Interviewer: A tryptophan sits among the helices of our site on the target, the antitoxin SocA-like Panacea domain-containing protein from Akkermansia.

The target sequence is: MPGTCRIPHSHLPIPTARALELQADLVLRNTCGHFIMEATHFSMANSTTTQKLCNWFIQQANAKGLVLTPVKLNHLVILADWWHLHRTGGFLINERVEAWPSGPVLPSIYHEYKDQPPYSSIEHPSRRQPPLEEETDIIPFLEHIWNVYGKYTAQQLGRINTAPSSPWKQSQGRHEQAHRQQITEEHVQAYFKSLAG

The starting design, a 90-residue minibinder, is: ENNEELVSKLSDQEKIELFQFAAANEAFKGNRPLQFDIGYIIELLQKLQREKRESGGSDSKKIRRLEALIRRVIRIVLEAMQEHLERLAQ

Folding the sequences together gives this model.
């Protein structure tokens, strides 16, 4: 997007922070509808449901003969959602991740699999889960998520998603308590900014 | 000067080699989101190569969609690489 706040290559003086803020506000009001529209379109075009992602990951684990517990599944879907936000500017799923005391949770995953112990393996996809659409850009992205994270145990993924810089920890603020509050886009974006160094 | 145009002229295998080299470059090793996206490009290009082999070279809707996705991800990554290098120069 050439309309971002890039400094031109010419020998212009560096504007003050206040002048940059005013310039960004004017651009947003007068010309930045294109950027806002593009971000909205990408978010809507690439969204899916938690249940479709769960089914896809279960199929991957079953194809490889790997253990996939409800806790591991929860973390993989969360990572897919957070990395999708980083890459595209929009969340992958409409369900919001909540900060529970044990870590970030997608409530629909917890409820779907609560009839079994949280560390038991999910050996078969649910026949009631809708299939993920084959023609979307989502599948190659999920394959990359699996290639990066699928080798980790539930405990290792939990450590990643509860690290001090994680969105889960940031959602707790000064009180350092997890009361099932929503983990926001701001928390996730701050996390990825910190990872860029 | 336009890195996107230069990259677009490379073959799929040459693109893979370029991004493998970039992933190994010390300048980029500390940027974990960039490393994630470079890995994603490499996997997409390898997937494209497999799809072309399996189709016997036939142009298909699946191949065209994958090529469009690759173009978008490459553009994002090249911009991120440039932004990262600019930060290092400061």
């Amino acid at each position: 997007m050439p309309g971002t706040c890039r400094i031109p290559h010419s020998h212009l003086p560096i504007p003050t922070a206040r002048a940059l803020e005013l310039q960004a506000d004017l651009v947003l009001r007068n010309t930045c509808g294109h950027f806002i529209m593009e971000a909205t379109h990408f978010s809507m075009a690439n969204s899916t449901t938690t249940q479709k992602l769960c089914n896809w990951f279960i199929q991957q684990a079953n194809a490889k003969g790997l253990v996939l517990t409800p806790v591991k599944l929860n973390h993989l879907v969360i990572l897919a959602d957070w990395w999708h936000l980083h890459r595209t500017g929009g969340f992958l799923i409409n369900e919001r991740v909540e900060a529970w005391p044990s870590g970030p949770v997608l409530p629909s995953i917890y409820h779907e699999y609560k009839d079994q112990p949280p560390y038991s393996s999910i050996e078969h996809p649910s026949r009631r889960q809708p299939p993920l659409e084959e023609e979307t850009d989502i599948i190659p992205f999920l394959e990359h998520i699996w290639n990066v994270y699928g080798k980790y145990t539930a405990q290792q993924l939990g450590r990643i998603n509860t690290a001090p810089s994680s969105p889960w920890k940031q959602s707790q603020g000064r009180h350092e308590q997890a009361h099932r509050q929503q983990i926001t886009e701001e928390h996730v974006q701050a996390y990825f900014k910190s990872l860029a160094g | 000067e336009n890195n996107e145009e230069l990259v677009s002229k490379l073959s799929d295998q040459e693109k893979i080699e370029l991004f493998q080299f970039a992933a190994a470059n010390e300048a980029f090793k500390g940027n974990r989101p960039l490393q994630f996206d470079i890995g994603y490009i490499i996997e997409l290009l390898q997937k494209l190569q497999r799809e072309k082999r399996e189709s016997g070279g036939s142009d298909s809707k699946k191949i065209r969609r994958l090529e469009a996705l690759i173009r978008r991800v490459i553009r994002i990554v090249l911009e991120a690489m440039q932004e990262h290098l600019e930060r290092l120069a400061q």

How do the two meet?

Designer: That tryptophan, the target's W83, lies against P33 and F36 of binder helix 3. This helix continues past the target's H144, while helix 4 reaches the target's E135, D137 and P140. All structures here are computed, and every gain or loss in binding is a prediction rather than a measurement.

Interviewer: Each variant changes the binder and is compared with the working design, the best so far. What does L69Q do?

Designer: L69, in helix 4, rests against the target's D137 and P140. The change brings a large predicted loss. Glutamine stays against D137 and hydrogen-bonds to its backbone, but no longer reaches P140. A polar amide probably makes a poor substitute for leucine against the proline ring.

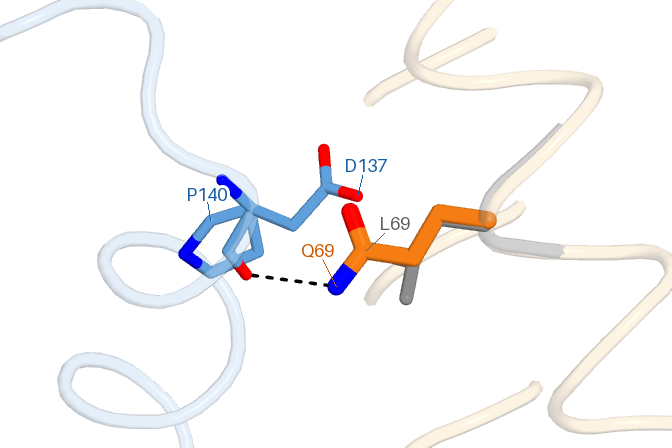
Binder change L69Q, with the old side chain in gray, the new one in orange, and target residues D137 and P140 in blue. Each close-up shows one of several predicted models, with close polar atoms joined by dashes; the description keeps to bonds found in a majority of the models.

Interviewer: What about K61A together with L69K?

Designer: K61, also in helix 4, has no consistent target partner, while L69 has the contacts just described. This variant ranks far lower, and the calculation cannot place it reliably on the target. Losing the leucine is a plausible cause, given L69Q, but the two changes are not separated.

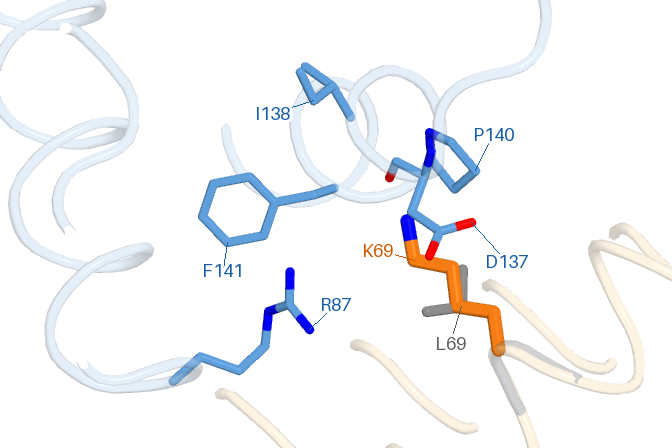
Binder change L69K, with target residues R87, D137, I138, P140 and F141.

Interviewer: And F36I?

Designer: F36 nestles among the target's W83, F141, H144, I145 and V148, and its backbone hydrogen-bonds to H144. Isoleucine is strongly disfavored by the calculation. No dependable arrangement of the complex emerges, so I can only infer that a smaller, branched side chain fails to fill this largely hydrophobic pocket as the flat ring does.

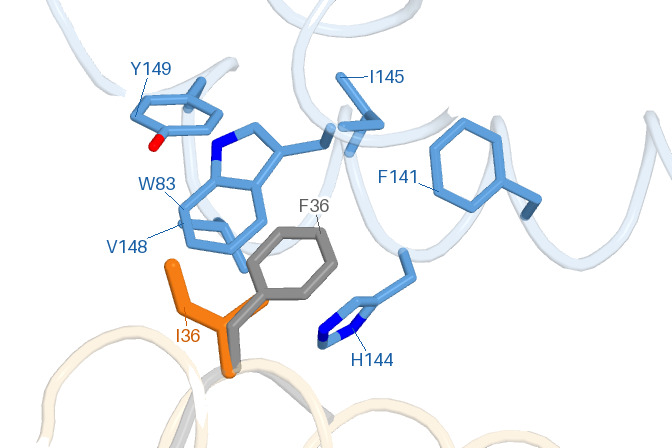
Binder change F36I, with target residues W83, F141, H144, I145, V148 and Y149.

Interviewer: How does L6K fare?

Designer: L6, in helix 1, makes no lasting contact with the target. Lysine gives a predicted gain and enters the working design. It lies against the target's L22 and forms a salt bridge with the target's D25. Lysine seems to suit this mixed surface, offering a hydrocarbon stem to one neighbor and a positive tip to the other.

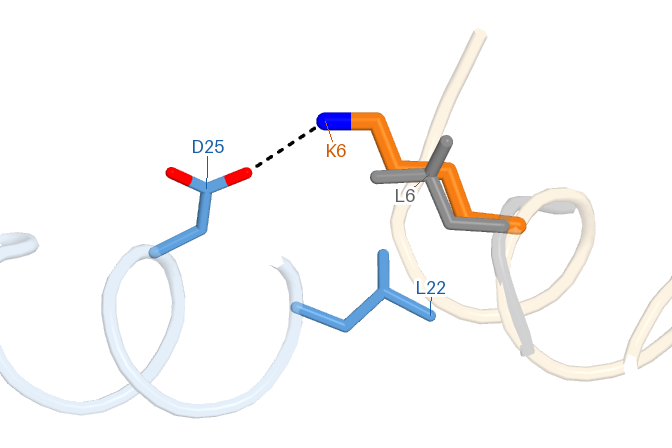
Binder change L6K, with target residues L22 and D25.

Interviewer: What happens with E17D and R65S?

Designer: E17, in helix 2, touches the target's P15. R65, in helix 4, hydrogen-bonds to the backbone of the target's E135 and pairs with its D137. The variant ranks lower. The binder shifts, with D17 just grazing the target's T16 and A19, and S65 resting on the target's T136. Both side chains are shorter, so lost reach may matter at either position, as may the lost positive charge.

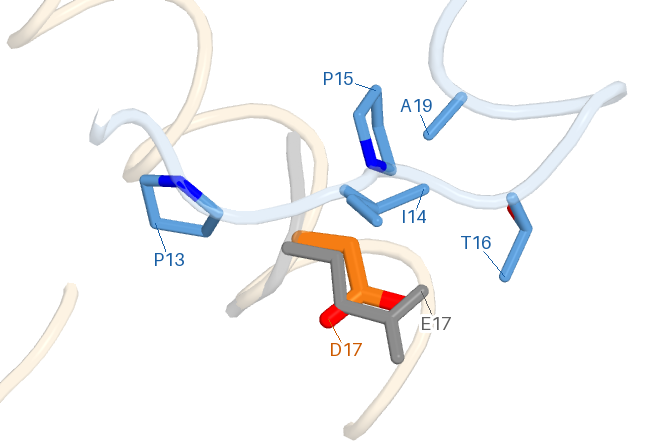
Binder change E17D, with target residues P13, I14, P15, T16 and A19.

Interviewer: And R32E with Q82E?

Designer: R32, in helix 3, leans on the target's L195, and their backbones share a hydrogen bond. Q82, in helix 4, only brushes the target's N30 and H34. The pair is inferior by the score. E32 still touches L195 but without the hydrogen bond, and E82 meets the target's V27. The binder also moves, so its K6 and L10 leave the target's L22, and L10 leaves the target's R18. Those losses may explain the result, but either change could be responsible.

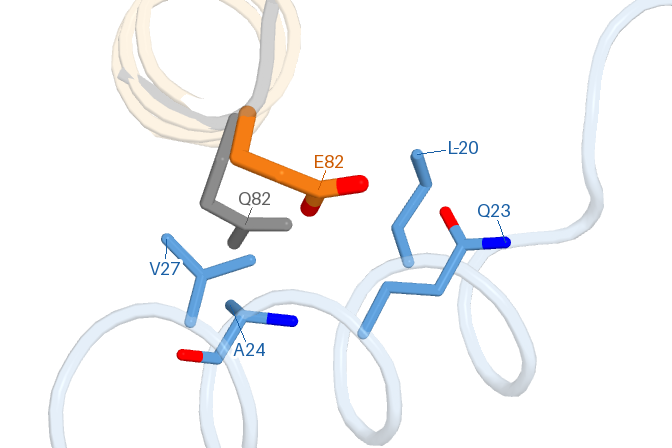
Binder change Q82E, with target residues L20, Q23, A24 and V27.

Interviewer: What does N31D do?

Designer: N31, in the loop before helix 3, touches the target's A196 and hydrogen-bonds to its backbone. The predicted loss is large. Aspartate keeps the touch but drops the bond. The likely reason is that asparagine can donate a hydrogen bond to a backbone carbonyl, whereas the similarly shaped aspartate cannot and brings a negative charge too.

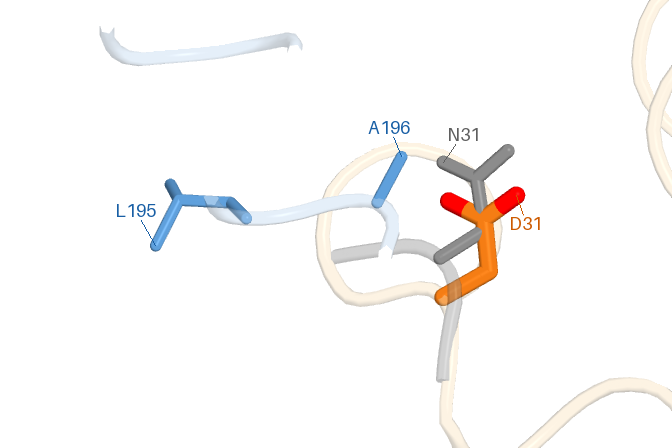
Binder change N31D, with target residues L195 and A196.

Interviewer: Suppose N31D comes with G30I?

Designer: The loop residue G30 skims the target's L195 and A196, next to N31 and its hydrogen bond. This variant ranks below the working design. I30 also only skims those residues, D31 again lacks the bond, and the binder shifts, its E17 leaving the target's P15. The loss is smaller than with N31D alone, but the contacts do not show why.

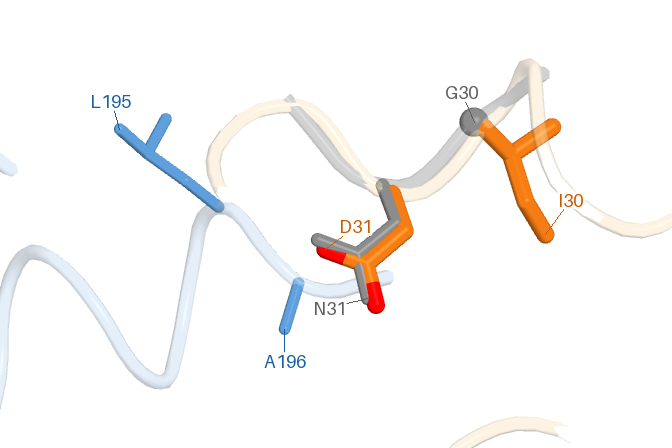
Binder changes N31D and G30I, with target residues L195 and A196.

Interviewer: How about E43H?

Designer: E43, in helix 3, touches and hydrogen-bonds to the target's H144 and N147. The calculation favors histidine, so it is carried forward alongside K6. H43 hydrogen-bonds to the target's E143 and N147 and lies against E143 and H144. It probably helps to replace a negative charge near the target's glutamate with a ring that can donate a hydrogen bond to it.

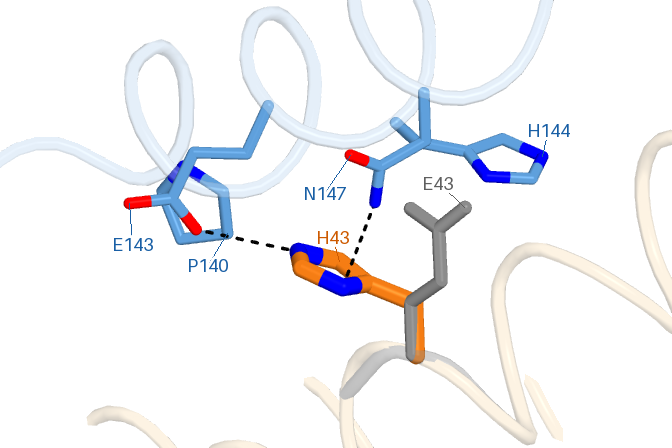
Binder change E43H, with target residues P140, E143, H144 and N147.

Interviewer: What does L69F give?

Designer: The leucine still sits against the target's D137 and P140. With phenylalanine there is a predicted loss. The ring touches D137 but misses P140, although elsewhere the binder's N25 picks up the target's Q23. Taken with the glutamine and lysine variants, this suggests that the position needs leucine's shape as well as its nonpolar character.

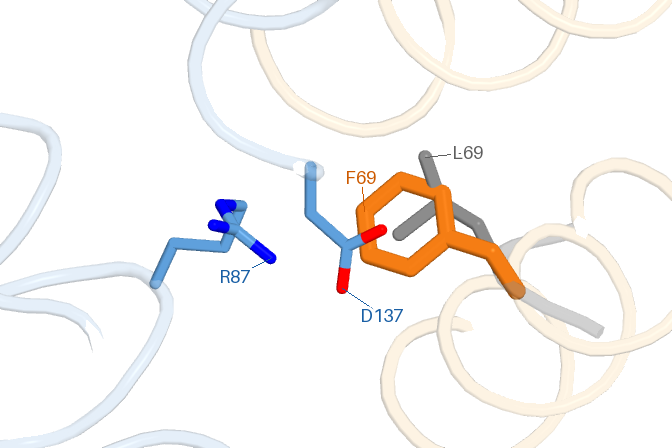
Binder change L69F, with target residues R87 and D137.

Interviewer: And E1M?

Designer: E1, at the tip of the binder chain, has no regular contact with the target. The ranking is essentially unchanged, and the working design keeps its glutamate. Methionine finds no steady partner either, presumably because this position lies outside the interface.

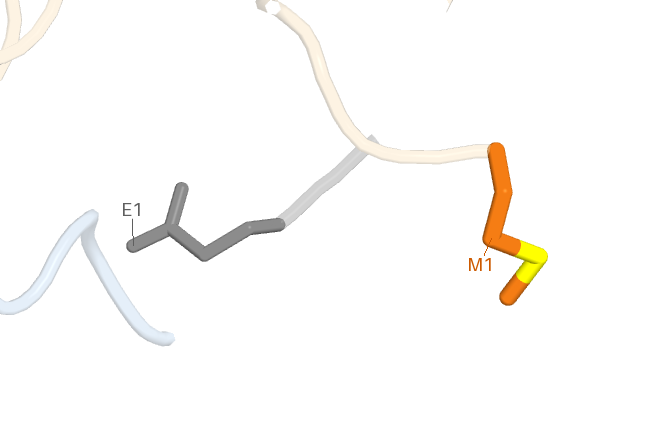
Binder change E1M, with no target residue near enough to be drawn.

Interviewer: What about F21V with I76E?

Designer: Neither F21 in helix 2 nor I76 in helix 4 engages the target consistently. The variant is superior by the score, and both changes join the working design. V21 fits against the target's P15, L20 and Q23, while E76 forms a salt bridge with the target's R87. The binder's E17, L18 and N25 gain contacts with the target's T16, L26 and Q23, respectively, though the binder's Y40 leaves R87. The smaller valine may let helix 2 settle closer, and glutamate may add a useful charge pair, but neither can be credited alone.

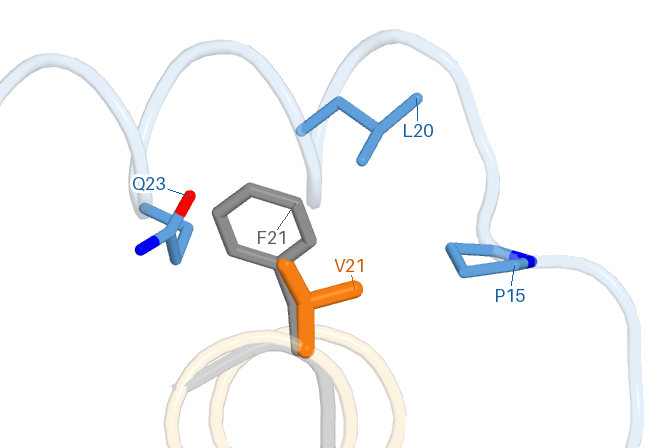
Binder change F21V, with target residues P15, L20 and Q23.

Interviewer: How does G30Y compare?

Designer: G30 makes only glancing contact with the target's L195, A196 and G197. Tyrosine ranks about level and is not adopted. It merely grazes L195. The binder's F36 gains the target's R87, while its E17 and N25 lose the target's T16 and Q23. The large ring apparently finds little to hold at this edge of the site.

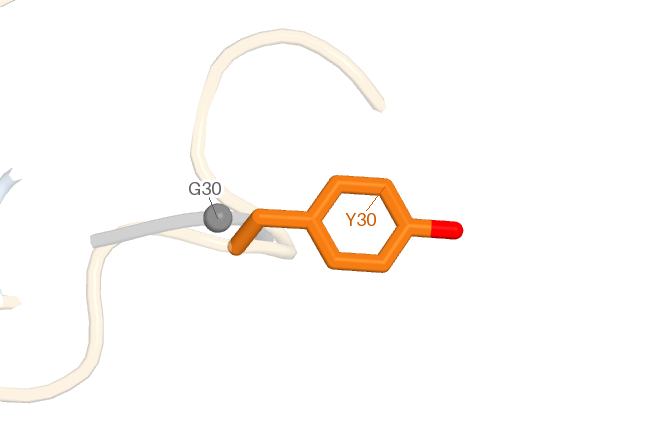
Binder change G30Y, with no target residue near enough to be drawn.

Interviewer: And P33T?

Designer: P33, early in helix 3, sits against the target's W83, F192, L195 and A196. The calculation shows no clear preference, so proline stays. Threonine keeps the first three partners and trades A196 for the target's H86. The binder's N31 gains a hydrogen bond to the A196 backbone, but its E17, L18 and N25 each lose a contact. Either compact side chain seems to fit, and the other differences may offset one another.

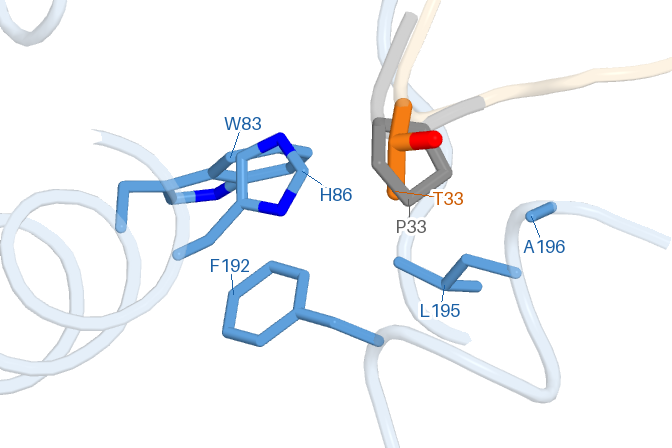
Binder change P33T, with target residues W83, H86, F192, L195 and A196.

Interviewer: What about R87I, at the binder's own R87?

Designer: That arginine, in helix 4, scarcely reaches the target's A196. The result is about neutral, and the change is not kept. Isoleucine has no stable target contact, which suggests a peripheral position. The binder's E17 and N25 lose their packing against the target's T16 and Q23 without evident cost.

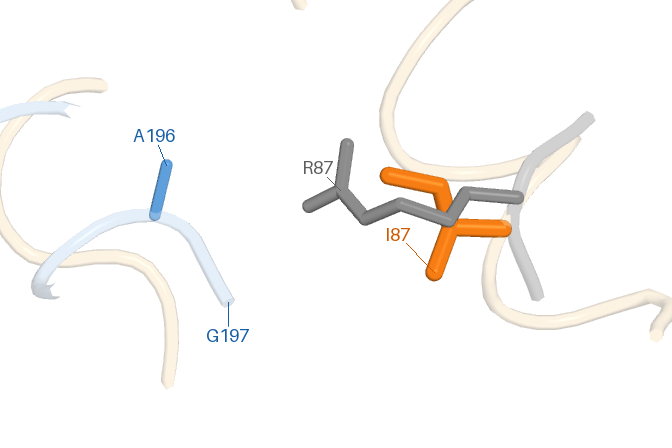
Binder change R87I, with target residues A196 and G197.

Interviewer: Which design is best overall?

Designer: The one carrying L6K, F21V, E43H and I76E. It ranks far higher than the start, and its interface is predicted with confidence.

Its sequence is: ENNEEKVSKLSDQEKIELFQVAAANEAFKGNRPLQFDIGYIIHLLQKLQREKRESGGSDSKKIRRLEALIRRVIREVLEAMQEHLERLAQ

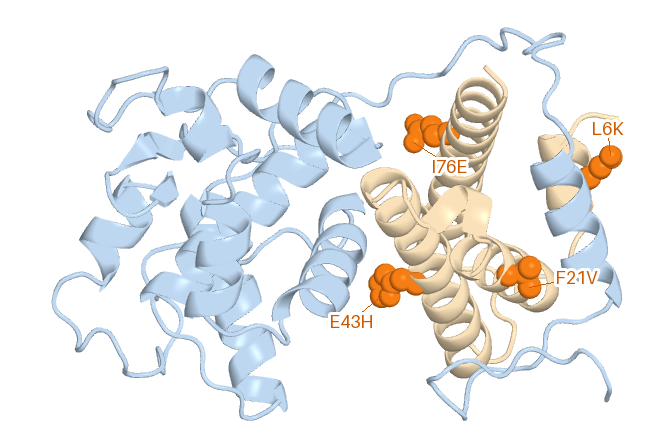
The whole final complex, with the target in pale blue, the binder in pale orange, and side chains that differ from the start as orange spheres.

Interviewer: So what does this target want from a binder?

Designer: The predictions favor phenylalanine at binder position 36, in the pocket beside the target's W83, and leucine at 69, against the target's P140. They favor asparagine at 31, near the backbone of the target's A196, although its hydrogen bond does not appear in every model. Around these, they prefer lysine at 6 for the target's L22 and D25, and histidine at 43 for the target's E143 and N147. Valine at 21 and glutamate at 76 are favored as a pair, the first against the target's P15 and L20 and the second opposite its R87.

Binder positions 1, 30, 33 and 87 tolerate the single changes tried. The predictions argue against the pairs E17D with R65S and R32E with Q82E, and against an aromatic ring at 69. They weigh most heavily against isoleucine at 36, a polar side chain at 69 and aspartate at 31.